# Mutating a minibinder against a Clostridiales NUDIX protein

The target is a NUDIX domain-containing protein from a Clostridiales bacterium.

Target sequence: MTWAEGLRAPIQTDKALLRFDEEVDDGQLTYALIPSTHKGLWVWGQKAGKNTWEFPGGHIEPGETPEQAARRELNEESGAVDFTLTPLCTYSVRWILKDGGLDLPVYGKLFTADIQSFEPLRHEIARIAFFEGLPDTLSYPEIQPYLMQRVIAFRAAINT

Starting binder: SKANIKDENGNLVFWADYDDDEDLDEEELVEELIEGLEEFLENLEDEEQRRDIARAVFEIFGVEDVEEALDELFQ

Predicted complex (target, then binder):
Amino acid sequence: MTWAEGLRAPIQTDKALLRFDEEVDDGQLTYALIPSTHKGLWVWGQKAGKNTWEFPGGHIEPGETPEQAARRELNEESGAVDFTLTPLCTYSVRWILKDGGLDLPVYGKLFTADIQSFEPLRHEIARIAFFEGLPDTLSYPEIQPYLMQRVIAFRAAINT
Amino acid sequence: SKANIKDENGNLVFWADYDDDEDLDEEELVEELIEGLEEFLENLEDEEQRRDIARAVFEIFGVEDVEEALDELFQ
């Protein structure tokens, strides 16, 4: 059994339905997300003008592969220079509408990185934090803990 | 303080502010970073981890002589 076979049902939270291991073409992907570590601590970012934490990541730009977007976003949002980058899966999020129905799925590519070195941040008023786990204030509390849990499980499986 | 770094509930939080009009020379920057790092680093048990986290912070803030700053922090 592969580690992926142990992740079965969709995860439904108060506001979202999260699925892992989706099979869609790269052209359907909107985001690349890279939950990352440095020396055993998780690297979190905060966008300018925000007071919540999120993983490095962002939109895949026209003409980029998902990996190219992941490398660019990781450098832009954390200053990462030397890092390993490993893809995990495609995932989807469907937000729960006010009437209780589900919105259309939004697809992303999940990666993980272990960052070896950094350079100075170039973005105006961007914040980084090193956390042993989850920050208190998350941009997407409905999905981020489960995305991190998926990465932890993946890392544990490949070290067995 | 001009260096934006603090221990927040056992988590190291820091950021760069490119619009800060106040200049810090290298010695002042390193001194403020060390002050912000000390409490957080005390919570880490692994000496290699402590040194590597401090290095990352010095790199992110653009310290020119990172090894000298590390030597000052860890003696």

Every structure and outcome here is a computational prediction; nothing was measured in an assay.

## Trial 1: E42Q

The starting binder is our first reference. Its E42, in helix 1, has no lasting contact with the target. Does removing the charge matter?

Prediction: The variant performs about as well in silico, and the reference stays. Q42 makes no lasting contact either.

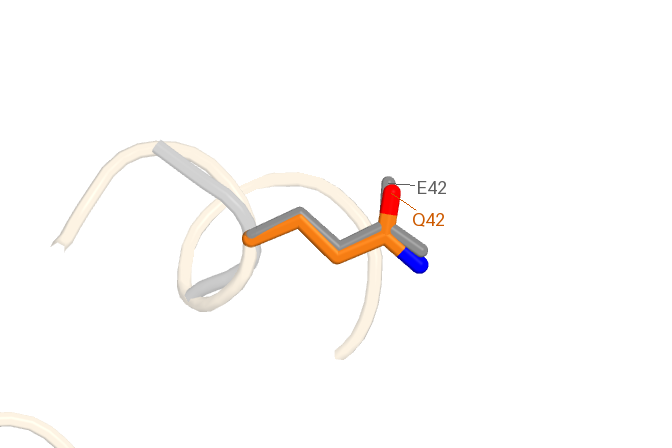
E42Q, with no target residue close enough to draw; close-ups show old side chains in gray, new ones in orange and target residues in blue. Only one of the repeated predictions is pictured each time, with dashes for its possible hydrogen bonds; the text goes by what most predictions agree on, which may be fewer bonds.

## Trial 2: Y18F, V30E, D52E, I60S

Loop residue Y18 lies along target residues L121 to E124, while V30 has no steady partner. In helix 2, D52 forms a salt bridge with the target's K39, and I60 rests against its F118 and L121. What happens when all four change?

Prediction: The variant underperforms in silico and cannot be placed reliably on the target. Serine may be too small and polar to replace I60, though no mutation is isolated.

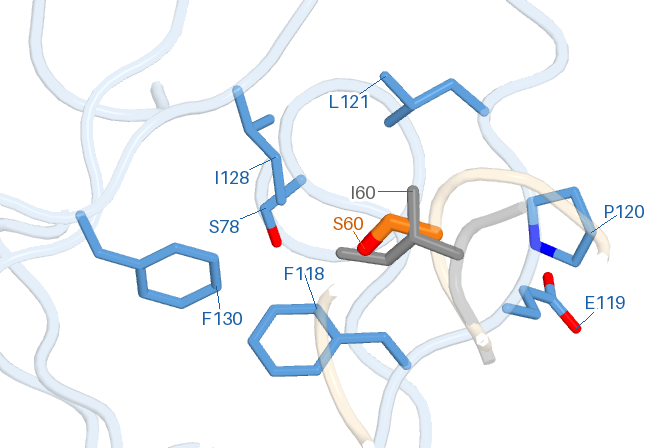
I60S near target F118, L121, I128 and F130.

## Trial 3: F14M, Q49E, A56L, I60F

F14, in strand 2, contacts target I128 and F130. In helix 2, Q49 hydrogen-bonds to the backbone of target K39, A56 sits against target H38, F118 and F130, and I60 also meets F118. How does this combination fare?

Prediction: It underperforms by a wide margin, with no dependable binding geometry. Enlarging both 56 and 60 could crowd the interface, but the other mutations may contribute.

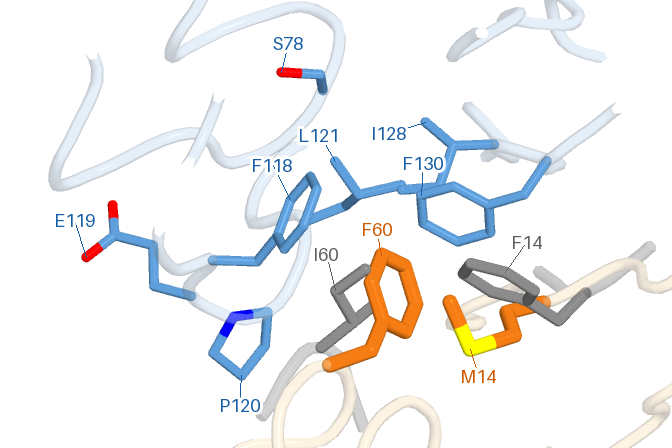
I60F and F14M with target F118, L121, I128 and F130.

## Trial 4: A16G

A16, just after strand 2, grazes target L121, I125 and A126. What does dropping its methyl group do?

Prediction: A16G underperforms in silico. G16 only brushes target R127. The binder's I60 gains contact with target I128, but its L12 and Y18 lose hydrogen bonds to target F130 and L121, respectively. Glycine's flexibility may loosen this segment.

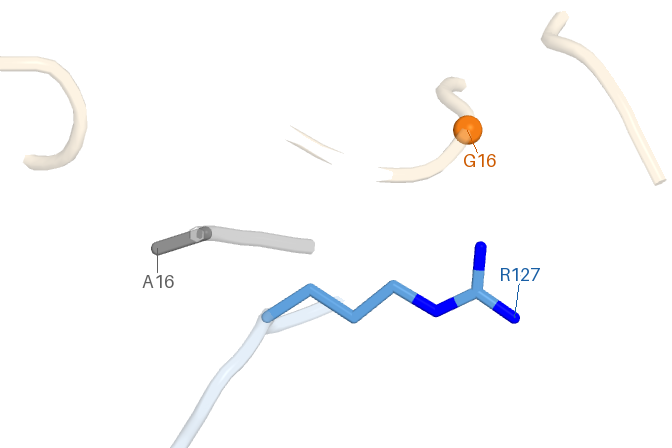
A16G beside target R127.

## Trial 5: I53E, E59Q

In helix 2, I53 nestles against target L41 and F130, while E59 touches target F118 and hydrogen-bonds to its backbone. Can a charge move from 59 to 53?

Prediction: The pair greatly underperforms, and its placement is uncertain. Burying glutamate among nonpolar side chains is a plausible cost, although E59Q is not tested alone.

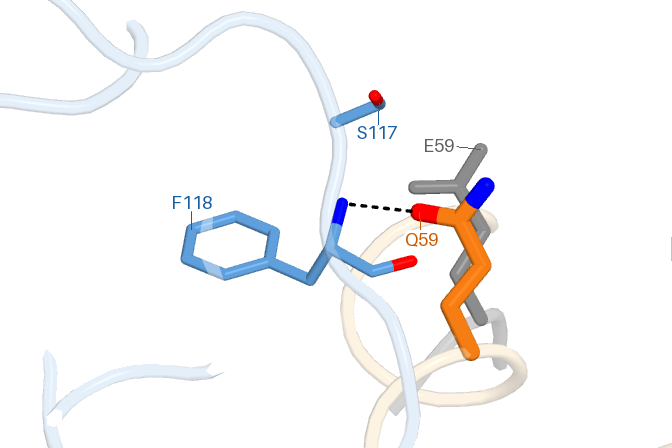
E59Q with target S117 and F118.

## Trial 6: G36I, Q49E, D52E, A56L

G36, in helix 1, has no steady target contact. Q49 and D52 engage target K39, and A56 faces the target's aromatic H38, F118 and F130. What comes of this set?

Prediction: In silico it underperforms heavily, without a trustworthy docked structure. Leucine may not fit at 56, but the four effects cannot be separated.

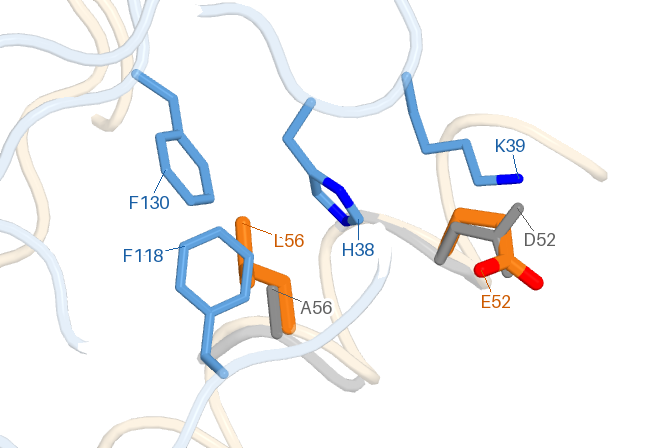
A56L and D52E with target H38, K39, F118 and F130.

## Trial 7: A16L, E45D, Q49E, D52E

A16 meets the target only lightly, and loop residue E45 has no regular partner. Q49 and D52 both interact with target K39. How do two glutamates near that lysine fare alongside the loop mutations?

Prediction: The variant substantially underperforms, leaving no reliable contacts to read. One possible cost is that glutamate, unlike glutamine, cannot donate a side-chain hydrogen bond from 49 to the target backbone.

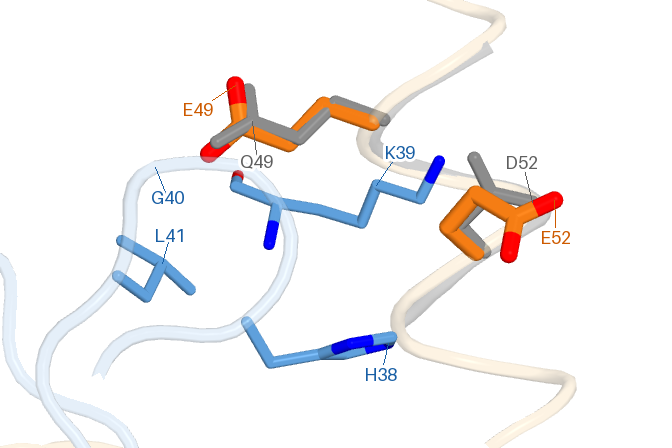
D52E and Q49E near target H38, K39, G40 and L41.

## Trial 8: N9Y, L12N

Loop residue N9 skims target D136, and L12, in strand 2, pairs its backbone with target F130. What if they become tyrosine and asparagine?

Prediction: This design underperforms sharply, and its position is unresolved. The backbone bond does not require leucine, but asparagine favors strands less, which might contribute.

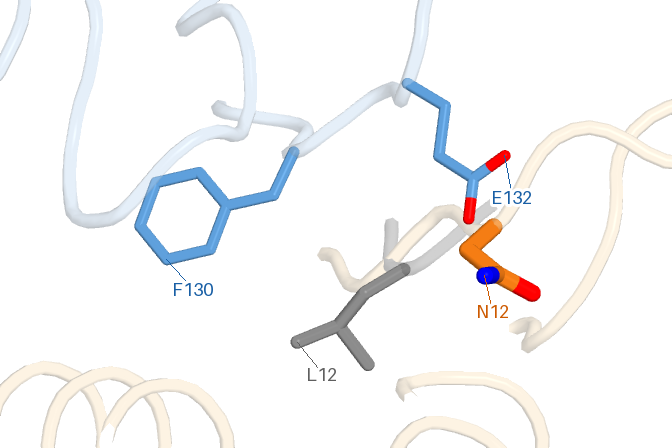
L12N near target F130 and E132.

## Trial 9: A56M

A56 is surrounded by target H38, F118 and F130. How does a flexible methionine do there?

Prediction: A56M alone greatly underperforms in silico, with no convincing placement. Together with the A56L variants, this suggests that the rings leave room only for a small side chain.

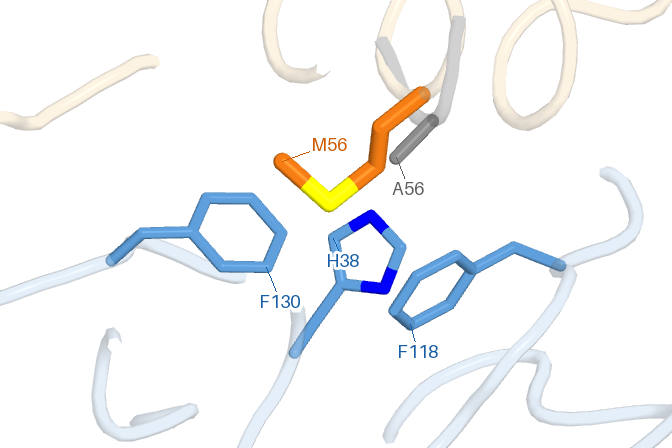
A56M with target H38, F118 and F130.

## Trial 10: D52W

D52 forms a salt bridge with target K39, and its backbone hydrogen-bonds to target H38. What happens when a large aromatic replaces the acid?

Prediction: D52W outperforms the reference in silico and replaces it. W52 keeps the backbone bond and lies against both H38 and K39. Covering the histidine ring and the lysine's hydrocarbon stem probably repays the lost salt bridge.

Elsewhere, the binder's I60 gains contact with target I128 and F130, and its N9 bonds to target D136. Binder L12 and Y18 lose the same hydrogen bonds as in trial 4, so those bonds alone do not decide the outcome.

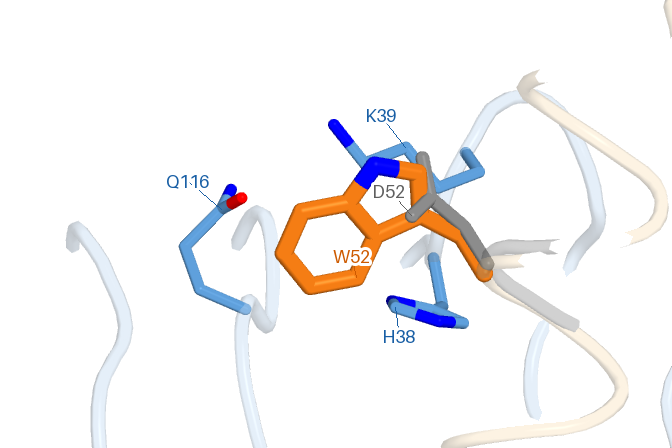
D52W with target H38, K39 and Q116.

## Trial 11: I60V

In the new reference, I60 touches target F118, L121, I128 and F130. Does one carbon fewer make a difference?

Prediction: I60V underperforms by a large margin and cannot be docked with confidence. Valine may underfill this hydrophobic patch. Since the serine and phenylalanine variants also fared poorly, isoleucine's particular shape seems to suit it.

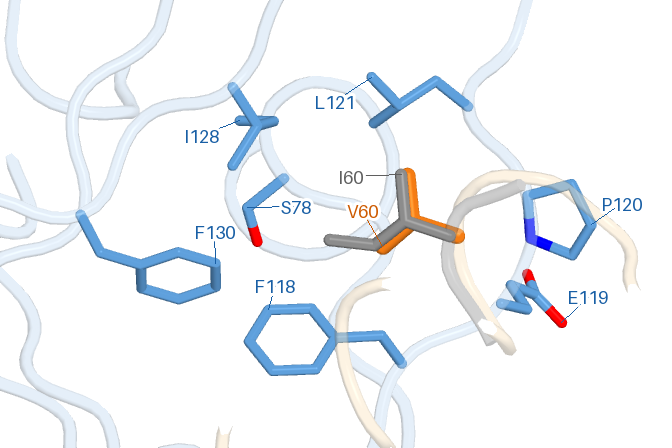
I60V near target F118, L121, I128 and F130.

## Trial 12: V13G, D20E

V13, in strand 2, leans on target W53 and A129, while loop residue D20 has no steady contact. What follows from removing one side chain and lengthening the other?

Prediction: The pair outperforms in silico and becomes the reference. G13 just brushes target F130 and F131, and E20 remains unengaged. Binder F14 gains a backbone bond with target F130, and binder W15 reaches target A129. The binder's contact with target D136 passes from N9 to E8. The strand may settle into a better alignment, though neither mutation can be credited alone.

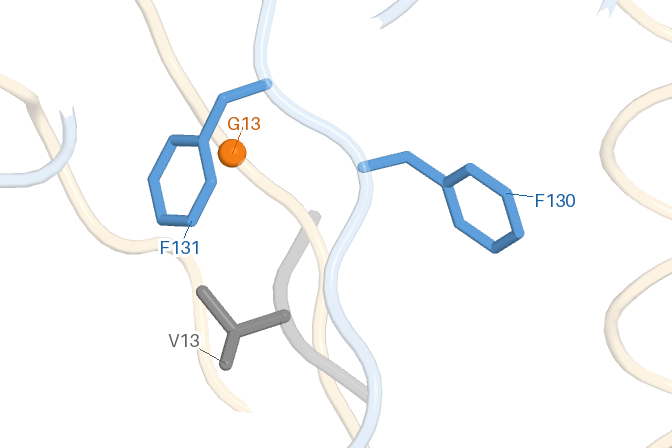
V13G beside target F130 and F131.

## Trial 13: K6L

K6, in strand 1, makes only a glancing contact with target D136. How does leucine compare?

Prediction: K6L underperforms in silico. L6 has no steady target contact. The lysine may have offered a loose attraction to D136, but the contacts explain little.

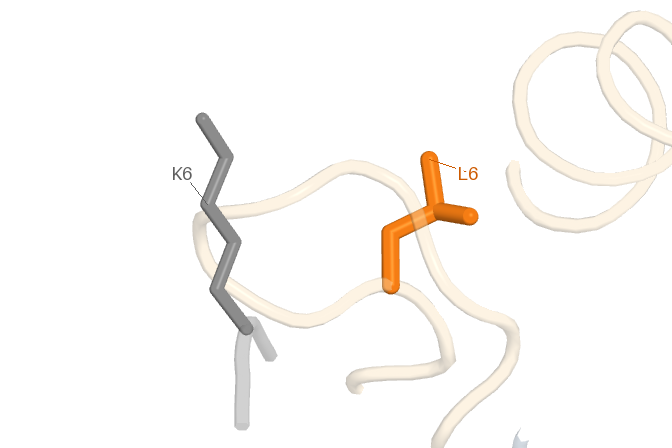
K6L, with no target residue close enough to draw.

## Trial 14: I5A, D7N, F14L, I53M

In strand 1, I5 rests on target F131, and D7 lightly meets the target loop around D136. F14 pairs with the backbone of target F130, and I53 touches target L41. What do these four substitutions add up to?

Prediction: The result underperforms severely, with no reliable arrangement on the target. Shrinking I5 and F14 may remove useful hydrophobic packing, though the cause is not isolated.

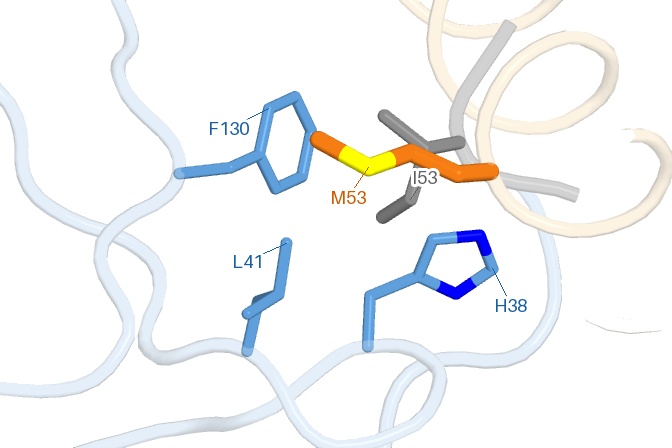
I53M near target H38, L41 and F130.

## Trial 15: A16H, L44M

Both positions lie in loops: A16 grazes target I128, and L44 grazes target L41 and E132. How do histidine and methionine fare?

Prediction: They underperform the reference by far. H16 only skims target R127, and M44 stays in faint contact with L41. These small changes do not account for so large a drop.

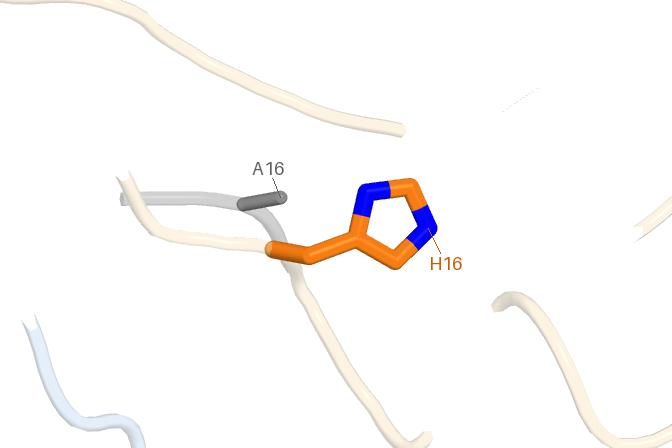
A16H, with no target residue close enough to draw.

## Trial 16: E8D, D17N, D46S, F61N

In the binder's loops, E8 hydrogen-bonds through its backbone to target D136, and D17 forms a salt bridge with target R127. Neither loop residue D46 nor F61, in helix 2, has a lasting target contact. What is the combined effect?

Prediction: The variant greatly outperforms in silico and becomes the reference. N17 lies against R127, bonds to it through its own backbone, and also hydrogen-bonds to the backbone of target I128. D8 keeps the bond to D136 despite their like charges, while S46 and N61 remain unengaged.

Binder A16 now pairs with the backbone of target I128, binder N11 bonds to that of target L134, and binder W15 trades target A129 for Q46. More extensive hydrogen bonding along the target's strand is a likely reason, but the credit belongs to the set.

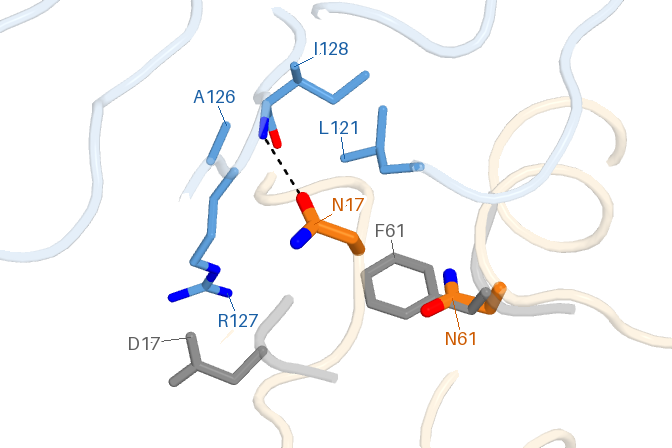
D17N and F61N with target L121, A126, R127 and I128.

## The resulting design

The trial 16 variant is the best overall and far outperforms the starting binder in silico, with a confidently predicted interface. It carries E8D, V13G, D17N, D20E, D46S, D52W and F61N.

Final binder: SKANIKDDNGNLGFWANYDEDEDLDEEELVEELIEGLEEFLENLESEEQRRWIARAVFEINGVEDVEEALDELFQ

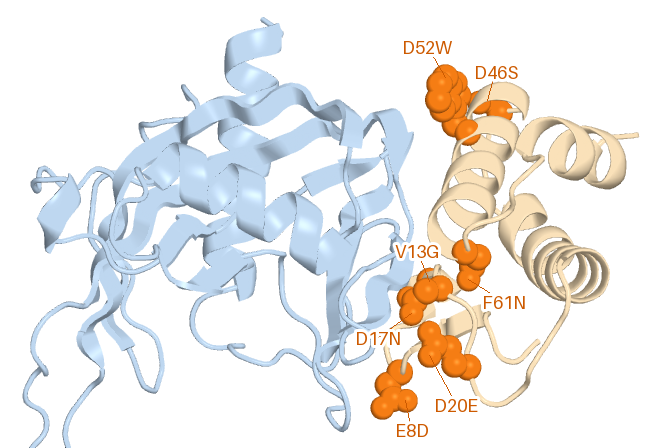
The final complex, with the target in pale blue, the binder in pale orange and mutated side chains as orange spheres.

## What this target wants from a binder

The predictions favor a binder that pairs with the target's strand while laying a helix across the neighboring hydrophobic surface. Along the strand, binder F14, A16 and N17 hydrogen-bond to target F130, I128 and R127. Binder I5 and W15 supply nonpolar bulk against target W53, and binder D7, D8 and N11 hold the target loop at L134 and D136. Alanine is preferred at 16, while glycine at 13 and asparagine at 17 are supported only in combination with other mutations.

On the helix, the predictions favor tryptophan at 52 against target H38 and K39, a small alanine at 56 among the target's rings, and isoleucine at 60 against target F118 and I128. Hydrophobic binder residues F40, L44 and I53 cover target L41, while binder Q49 and E59 bond to the target backbone.

The clearest things to avoid are extra bulk at 56, a smaller side chain at 60, glycine at 16 and leucine at 6. Glutamate at 49, 52 or 53 is also suspect, though it was tried only in combinations. Neither starting salt bridge, to target K39 or R127, appears necessary for predicted binding.